Designing a minibinder against Csm2

A phenylalanine projects from a helix of the target, with a valine beside it and lysine, arginine, glutamine and tyrosine side chains making up much of the surrounding site. The target is Csm2, a CRISPR system protein from Armatimonadota, and its partner is a helical minibinder of 93 residues.

Target sequence: MNQQRRDDRGGRPPHQGGQQPQSAVNYQAMTDYFDEKGNLRKDVFVKWPKEIADNIRVSRTNMRRAFDLVSSMNFRIKMGEDRQAVLSSGIGSLHRFAQYQAGRDRTWDEAKRFIHPHCEAVLKDDKNFEGFYQLFQSVMAYLRR

Starting binder sequence: SEEEELALIEDMGEVVQDIFEELEETLEDLKKSGSAHDQRLLKKATPLFADAKKARAALKGLPPDATIDERFNALHSFYQHLMAFENYYNFNS

Computed backbone of the complex, before any changes:
């Protein structure tokens, strides 16, 4: 039998005091999703998601709230809605969501440090959206552990 | 290093295998449901899961000397087919 409800073992690493304002992980370096041939880098699937998930302190359940915004954008584009309109609105919403959560709950600080550079990368070149979606989906897979 | 890459592939392989088992239970629950909605969902979801099973078999059938690229591609394919099933289920259930 599992613990109460879906406890957040993997999403709540020990808090070291409140003096953890910067991350050892370079999330912006992970925005180079595709190689020169346009193929998804292996790092997007097997390396970066593990590193991200190991550093995020938000539970899988709470992190799902952010991922649902990304998943919704992917679904709407697949169903034929205008790509630029979906991404412009949806990436902006995700960026603000992460900012808001981190402003009220410091456990979101690391999740915001992941989400913000990737949102910015998608806004600069919307081809990055598929890479960001693949990376984030793989982060969620590691958080299921 | 090549050792580090193999370890990362193995770690993700365990994660993907756990997801497969979870989704296998989801499919079995659909088979037991009496609702017409779930039976229509099952009809379209079953071939998606069958594709994931084929990809899993291809991954499990890799020879011991398969390259890192071959291992990555097989695992990534298995994962993508599983996610196609889960996405269909989540958006239509």
């Amino acid at each position: 039998m599992n613990q109460q409800r879906r406890d957040d073992r993997g999403g709540r690493p020990p808090h070291q005091g409140g003096q953890q304002p910067q991350s050892a992980v370079n999330y912006q370096a992970m925005t180079d999703y595709f190689d020169e041939k346009g193929n998804l880098r292996k790092d997007v699937f097997v390396k970066w998601p593990k590193e991200i998930a190991d550093n995020i302190r938000v539970s899988r359940t709470n992190m799902r709230r952010a991922f649902d915004l990304v998943s919704s954008m992917n679904f709407r584009i697949k169903m034929g809605e205008d790509r630029q309109a979906v991404l412009s609105s949806g990436i902006g919403s995700l960026h603000r969501f992460a900012q808001y959560q981190a402003g009220r709950d410091r456990t979101w600080d690391e999740a915001k440090r992941f989400i913000h550079p990737h949102c910015e990368a998608v806004l600069k070149d919307d081809k990055n959206f598929e890479g960001f979606y693949q990376l984030f989906q793989s982060v969620m897979a590691y958080l299921r552990r | 290093s090549e050792e580090e890459e193999l370890a990362l592939i193995e770690d993700m392989g365990e994660v993907v295998q756990d997801i497969f088992e979870e989704l296998e239970e989801t499919l079995e629950d659909l088979k037991k449901s009496g609702s017409a909605h779930d039976q229509r969902l099952l009809k379209k979801a079953t071939p998606l899961f069958a594709d994931a099973k084929k990809a899993r078999a291809a991954l499990k059938g890799l020879p011991p000397d398969a390259t890192i690229d071959e291992r990555f591609n097989a695992l990534h394919s298995f994962y993508q087919h599983l996610m196609a099933f889960e996405n269909y289920y989540n958006f239509n259930s």

Nothing here is measured; every structure and every outcome is a computed prediction.

That phenylalanine is target Phe45. At the start, the binder meets it with Met12 from helix 1 and with Phe72, Leu75, His76 and Tyr79 from helix 3. Binder Asp69 forms a salt bridge with target Lys42, and binder Glu22 and Glu86 do so with target Arg144. Each variant makes its swaps in the best binder so far, the incumbent, and is compared with it.

1. Introducing Ile9→Lys + Asp69→Asn into the binder lowers its predicted affinity. Ile9, on helix 1, only grazes target Val46, and lysine finds no lasting contact. On helix 3, Asn69 reduces the salt bridge with target Lys42 to a hydrogen bond. Binder Glu5 pairs with that lysine instead, while binder Phe72 loses its packing against target Phe45. The lost packing may be the cost, but neither swap can be singled out. The starting design stays.

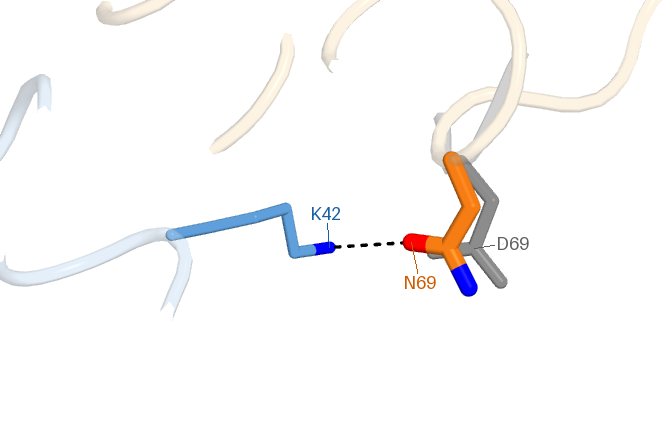
Asp69→Asn beside target Lys42, with the old side chain gray, the new one orange and target residues blue. Only one of the repeated predictions is pictured each time, with dashes for its possible hydrogen bonds; the text follows the consensus of the predictions, so the two can differ.

2. Model output for Glu86→Ala is essentially unaltered binding. Alanine gives up the salt bridge from helix 3 to target Arg144 and puts nothing in its place. The bridge appears dispensable, perhaps because binder Glu22 also pairs with that arginine. A tie does not displace the incumbent, so Glu86 remains.

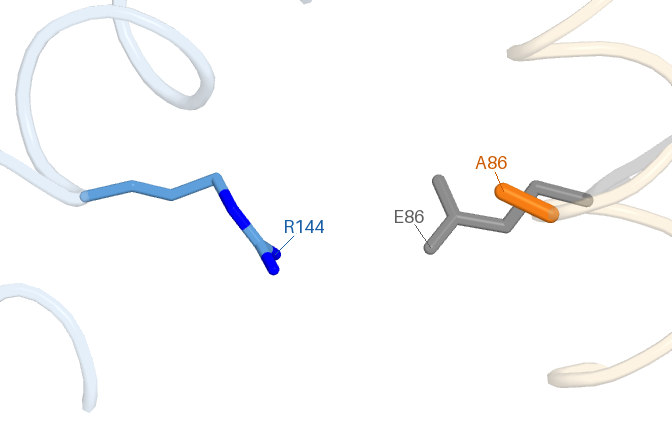
Glu86→Ala beside target Arg144.

3. Per the model, Phe72→Lys probably impairs recognition of the target severely. Phe72 lies against target Lys42, Phe45 and Val46, whereas the lysine variant cannot be placed reliably on the target, so its contacts are unknown. Presumably a positive charge is a poor substitute for a ring that covers nonpolar surface next to another lysine. The swap is dropped.

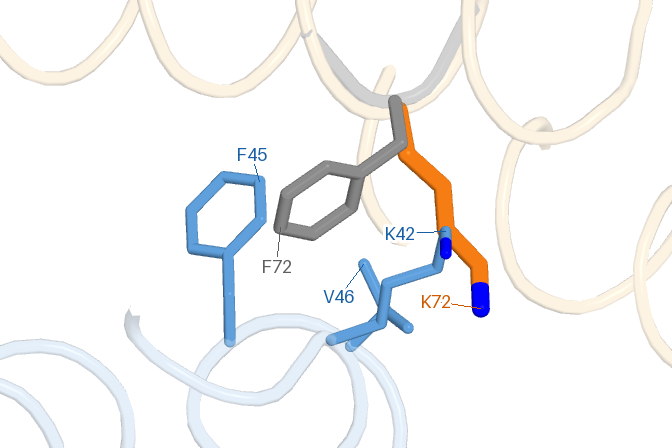
Phe72→Lys, overlaid on the earlier design's pose, with target Lys42, Phe45 and Val46.

4. With Glu22→Gln + Leu75→Trp, predicted binding stays put. Neutral Gln22, on helix 1, loses the salt bridge to target Arg144, while Trp75 reaches target Val46 as well as Phe45. Binder Glu5 gains a salt bridge to target Lys42, but binder Met12 leaves Phe45, and binder Tyr79 loses target Ala141 and its hydrogen bond to the backbone of target Gln137. Gains and losses may cancel, and neither swap is kept.

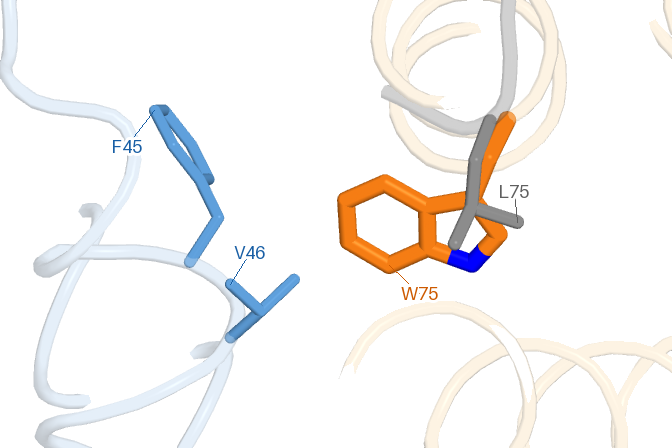
Leu75→Trp with target Phe45 and Val46.

5. If Leu8→Asn is engineered into this binder, the target is expected to find it much the same partner. Asparagine rests against target Val46 and Lys47 as leucine does, and binder Glu4 picks up a salt bridge to Lys47. This spot on helix 1 seems not to require a hydrophobic side chain. The incumbent stands.

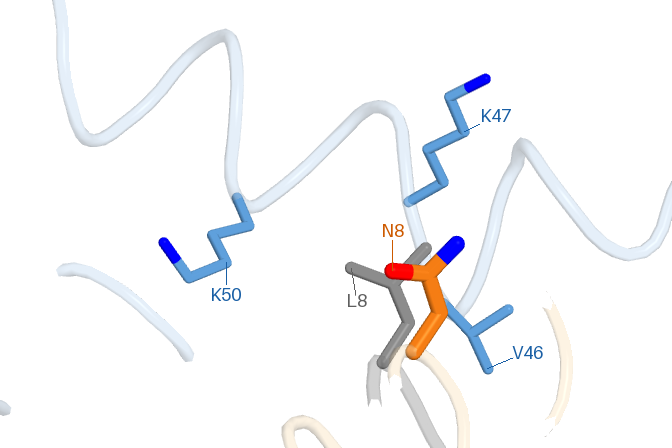
Leu8→Asn with target Val46, Lys47 and Lys50.

6. Judged against the incumbent, the Asp69→Val + Phe72→Arg variant's modelled hold is far looser. Val69 cannot form the salt bridge with target Lys42, although binder Glu5 steps in. Arg72 still touches Lys42 but abandons target Phe45 and Val46. The swaps are not separated here, yet variant 3 suggests that trading this ring for a cation could be enough to explain the loss. Both are discarded.

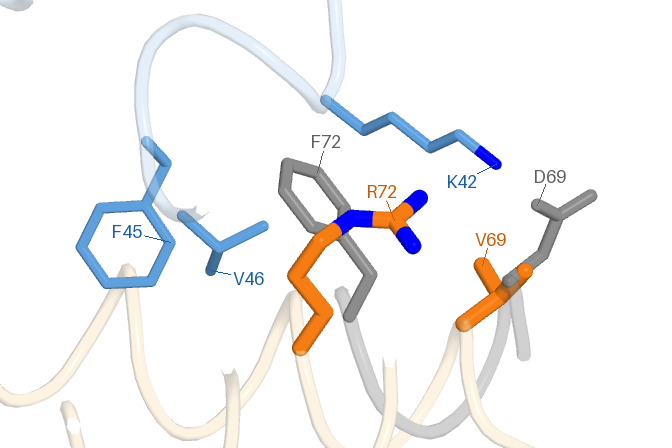
Asp69→Val + Phe72→Arg with target Lys42, Phe45 and Val46.

7. Introducing Val16→Phe sharply lowers the binder's predicted affinity. Val16, on helix 1, only brushes target Phe45, and with phenylalanine there no dependable arrangement of the complex emerges. A light contact need not mean spare room: the ring may crowd the interface or the binder's own helices. Valine stays.

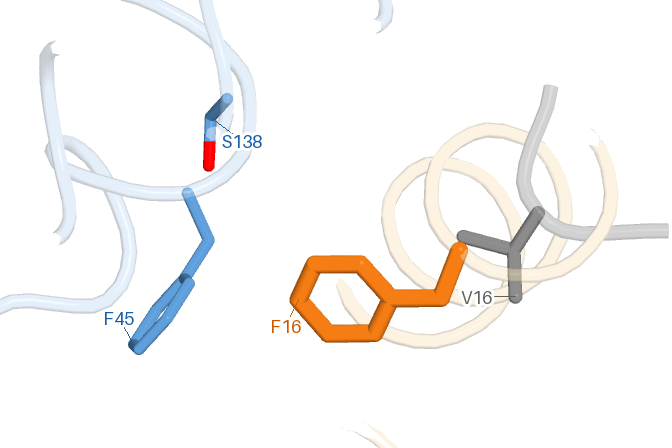
Val16→Phe with target Phe45 and Ser138.

8. For His76→Val, the model returns improved binding. Both side chains sit against target Phe45, and the only other change is that binder Leu75 slips off that ring, so the contacts do not explain the gain. A compact nonpolar group may simply suit this surface better than a polar imidazole in the present setting. The Val76 design becomes the incumbent.

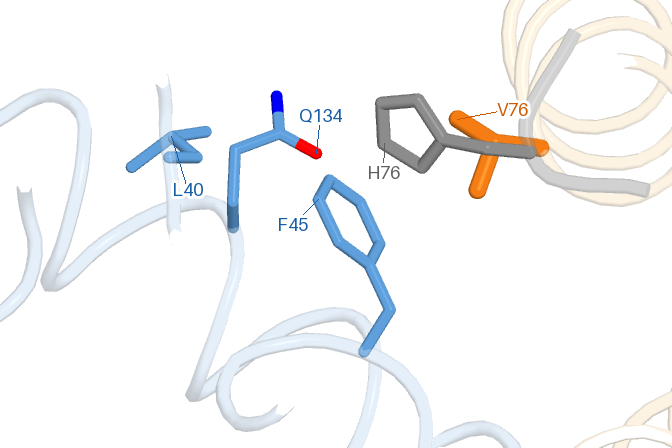
His76→Val with target Leu40, Phe45 and Gln134.

9. According to the model, Met12→Thr probably weakens recognition a great deal. Methionine stretches from helix 1 across target Phe45, Val46 and Tyr142. The shorter threonine keeps Val46 and Tyr142, even hydrogen bonding to the latter, but no longer reaches Phe45. The polar bond apparently cannot repay the lost nonpolar packing, and Met12 is retained.

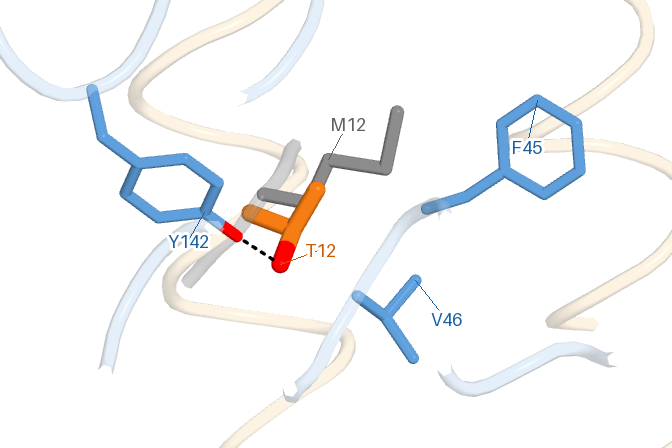
Met12→Thr with target Phe45, Val46 and Tyr142.

10. With Met12→Trp, computed binding goes down. Tryptophan touches the same target residues as methionine, including Phe45, but binder Leu8 loses contact with target Lys47. Reach alone is evidently not enough, and the rigid indole may displace helix 1 where a flexible chain adapts. The penalty is smaller than for threonine, but methionine again stays.

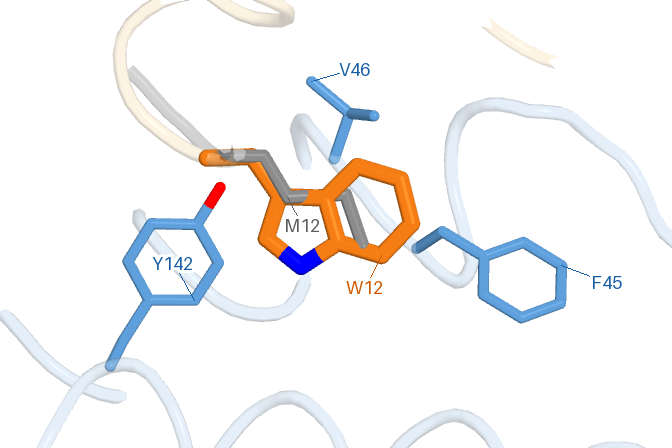
Met12→Trp with target Phe45, Val46 and Tyr142.

11. If Tyr79→Phe + Asn87→Glu is built into helix 3, the target is predicted to find the binder a tighter partner. In the incumbent, Tyr79 touches target Phe45 and hydrogen bonds to target Ser138 and to the backbone there and at Gln137. Lacking the hydroxyl, Phe79 instead nestles against target Gln137, Ser138 and Ala141. Glu87 hydrogen bonds to target Tyr133 and Gln137, which asparagine hardly reaches, and binder Phe91 settles on target Ser71. Either swap or both may supply the gain, and both enter the new incumbent.

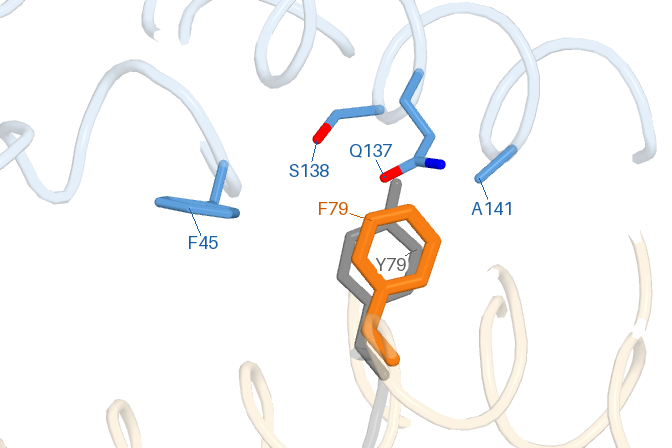
Tyr79→Phe with target Phe45, Gln137, Ser138 and Ala141.

12. Against this incumbent, the Ile19→Val + Val76→Tyr variant's predicted hold is neither firmer nor looser. Val19, on helix 1, preserves isoleucine's contacts with target Ala141 and Arg144. Tyr76 keeps target Phe45, adds target Leu40 and hydrogen bonds to target Gln134. Binder Leu75 and Phe79 also meet Phe45, and binder Asp11 bonds to target Tyr142, while binder Glu87 loses its bond to target Tyr133. A busier interface is not necessarily a better one, and neither swap is adopted.

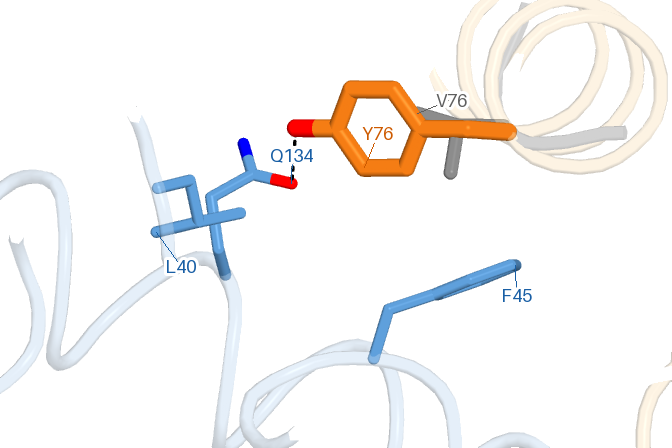
Val76→Tyr with target Leu40, Phe45 and Gln134.

13. Introducing Ile68→Tyr + Glu86→Asp into helix 3 lowers the computed affinity. Tyr68 leans on target Lys42, where isoleucine has no stable contact. The shorter Asp86 loses the salt bridge to target Arg144 and merely skims target Arg64. Since alanine gives up that bridge without penalty in variant 2, the cause more likely lies with the tyrosine or with aspartate itself. The incumbent is unchanged.

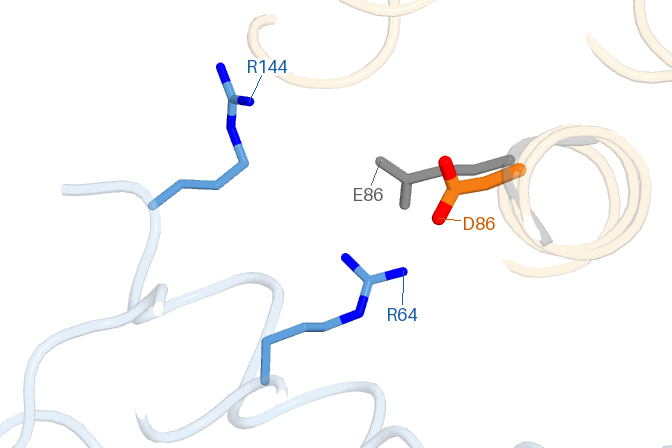
Glu86→Asp with target Arg64 and Arg144.

14. Model output for Phe91→His shows binding about as before. Near the end of helix 3, Phe91 lies on target Ser71 and Phe75. Histidine makes only glancing contact with Phe75, while binder Glu87 gains a hydrogen bond to Ser71. Either this packing contributes little or the new bond offsets its loss. Phe91 stays.

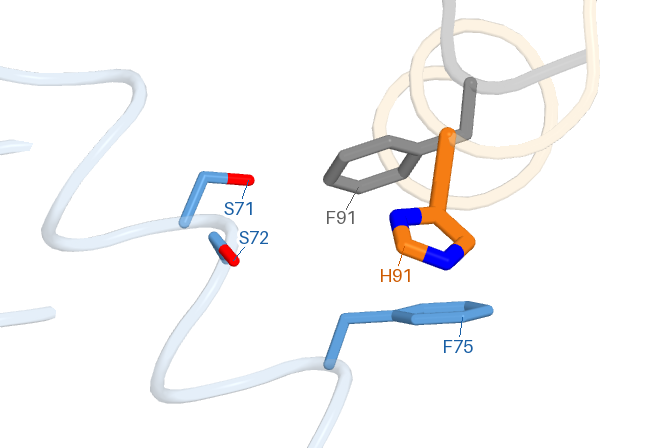
Phe91→His with target Ser71, Ser72 and Phe75.

15. Per the model, Ile19→Val + Glu87→Asp probably impairs recognition. Val19 still meets target Ala141 and Arg144, and Asp87 still hydrogen bonds to target Tyr133 and Gln137, so the contacts offer no explanation. Because Val19 is tolerated in variant 12, suspicion falls on the shorter acid, which may make the same bonds with poorer geometry. Neither swap is carried forward.

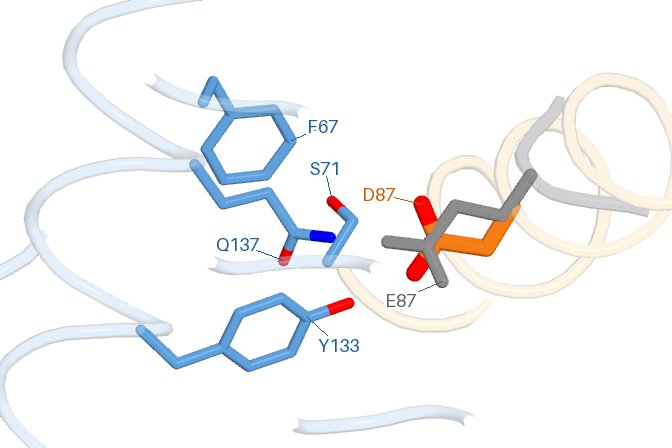
Glu87→Asp with target Phe67, Ser71, Tyr133 and Gln137.

16. With Ile9→Leu + Phe79→Tyr, predicted binding goes down. Leu9 grazes target Val46 just as isoleucine does. Tyr79 returns to target Phe45 and its hydrogen bonds at target Gln137 and Ser138, giving up phenylalanine's packing on Gln137, Ser138 and Ala141; binder Glu87 adds a bond to target Asn74. Position 79 is the likelier cause, though it is not isolated: burying a hydroxyl can cost more than its hydrogen bonds return. The incumbent holds.

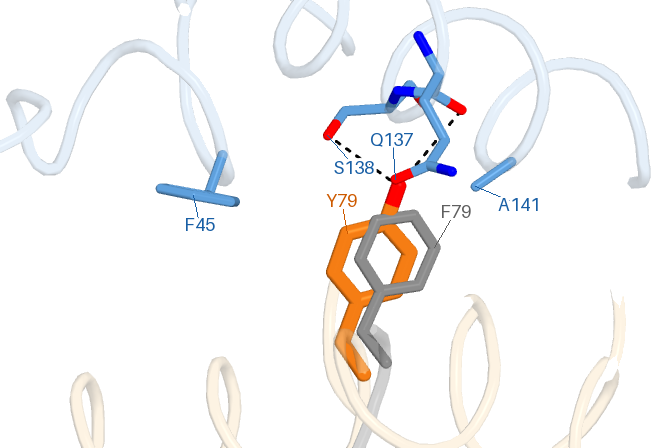
Phe79→Tyr with target Phe45, Gln137, Ser138 and Ala141.

17. If Glu2→Asp + Val76→His is engineered into the binder, the target is expected to find it an essentially unchanged partner. Neither acid at position 2, at the start of helix 1, engages the target. His76 keeps target Phe45 and now hydrogen bonds to target Gln134, while binder Leu75 and Phe79 join Phe45 and binder Met12 touches target Ser138. Valine's advantage in variant 8 thus seems to depend on the surrounding sequence. Both swaps are set aside.

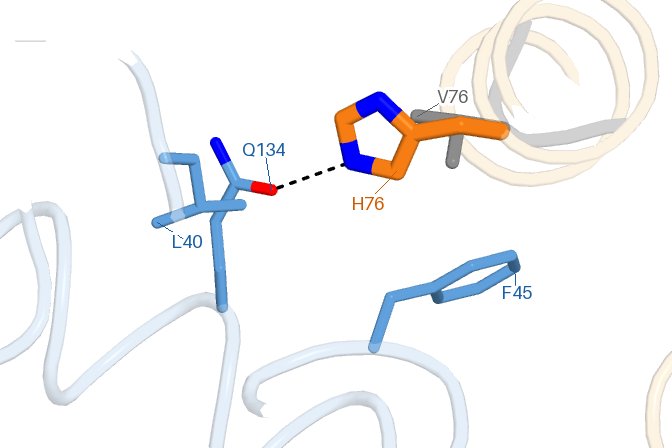
Val76→His with target Leu40, Phe45 and Gln134.

18. Compared with the incumbent, the Gln80→Arg variant's modelled hold is about as firm. Arginine gives up a hydrogen bond from helix 3 to target Gln134 and only brushes that residue and target Leu40 and Phe45. Binder Phe79 gains contact with Phe45, so the bond may be either minor or compensated. Gln80 remains.

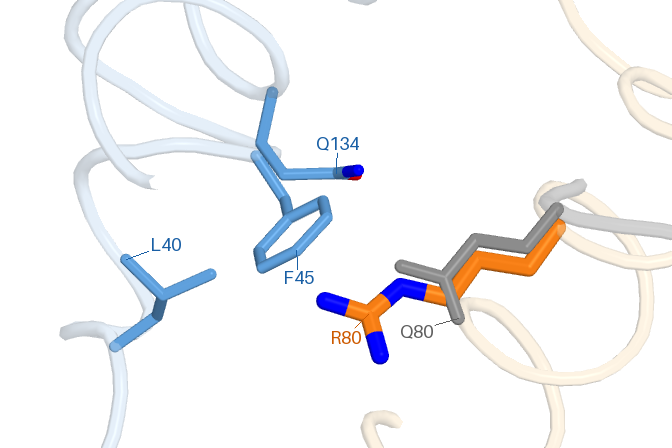
Gln80→Arg with target Leu40, Phe45 and Gln134.

19. Introducing Val76→Tyr alone keeps the predicted affinity about level. Tyrosine again adds target Leu40 and a hydrogen bond to target Gln134 to the contact with target Phe45. Binder Leu75 and Phe79 reach Phe45 too, and binder Met12 meets target Ser138. The agreement with variant 12 suggests that both swaps there are close to neutral. The incumbent stays.

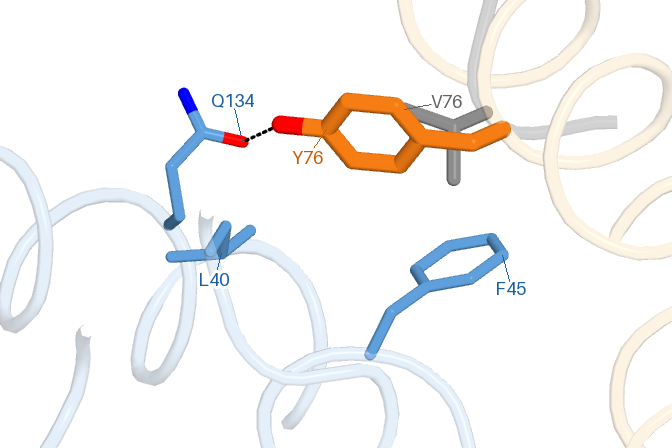
Val76→Tyr with target Leu40, Phe45 and Gln134.

The best design overall is variant 11, which carries His76→Val + Tyr79→Phe + Asn87→Glu. It is predicted to bind better than the starting design, and its interface is modelled with confidence.

Final binder sequence: SEEEELALIEDMGEVVQDIFEELEETLEDLKKSGSAHDQRLLKKATPLFADAKKARAALKGLPPDATIDERFNALVSFFQHLMAFEEYYNFNS

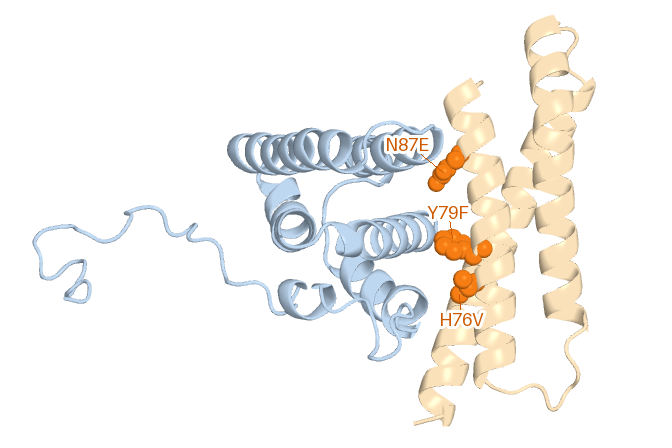
The whole final complex, with the target pale blue, the binder pale orange and the side chains that differ from the start as orange spheres.

What does this target want from a binder? The predictions favor well-fitted nonpolar cover over target Phe45 and Val46, carried by an aromatic ring at binder position 72 and a long, flexible methionine at 12. Valine serves at binder position 76, although tyrosine and histidine do about as well in the final setting. Further along helix 3, the predictions favor Phe79, lying against target Gln137, Ser138 and Ala141, together with Glu87, hydrogen bonding to target Tyr133 and Gln137. Binder positions 8, 80, 86 and 91 each tolerate the single swap tried alone there.

In the binder, the predictions argue against a positive charge at 72, a bulky ring at 16, and a short polar or oversized side chain at 12. Less certainly, because the evidence comes from paired swaps, they also argue against a ring hydroxyl at 79, a shorter acid at 87 and removing the charge at 69.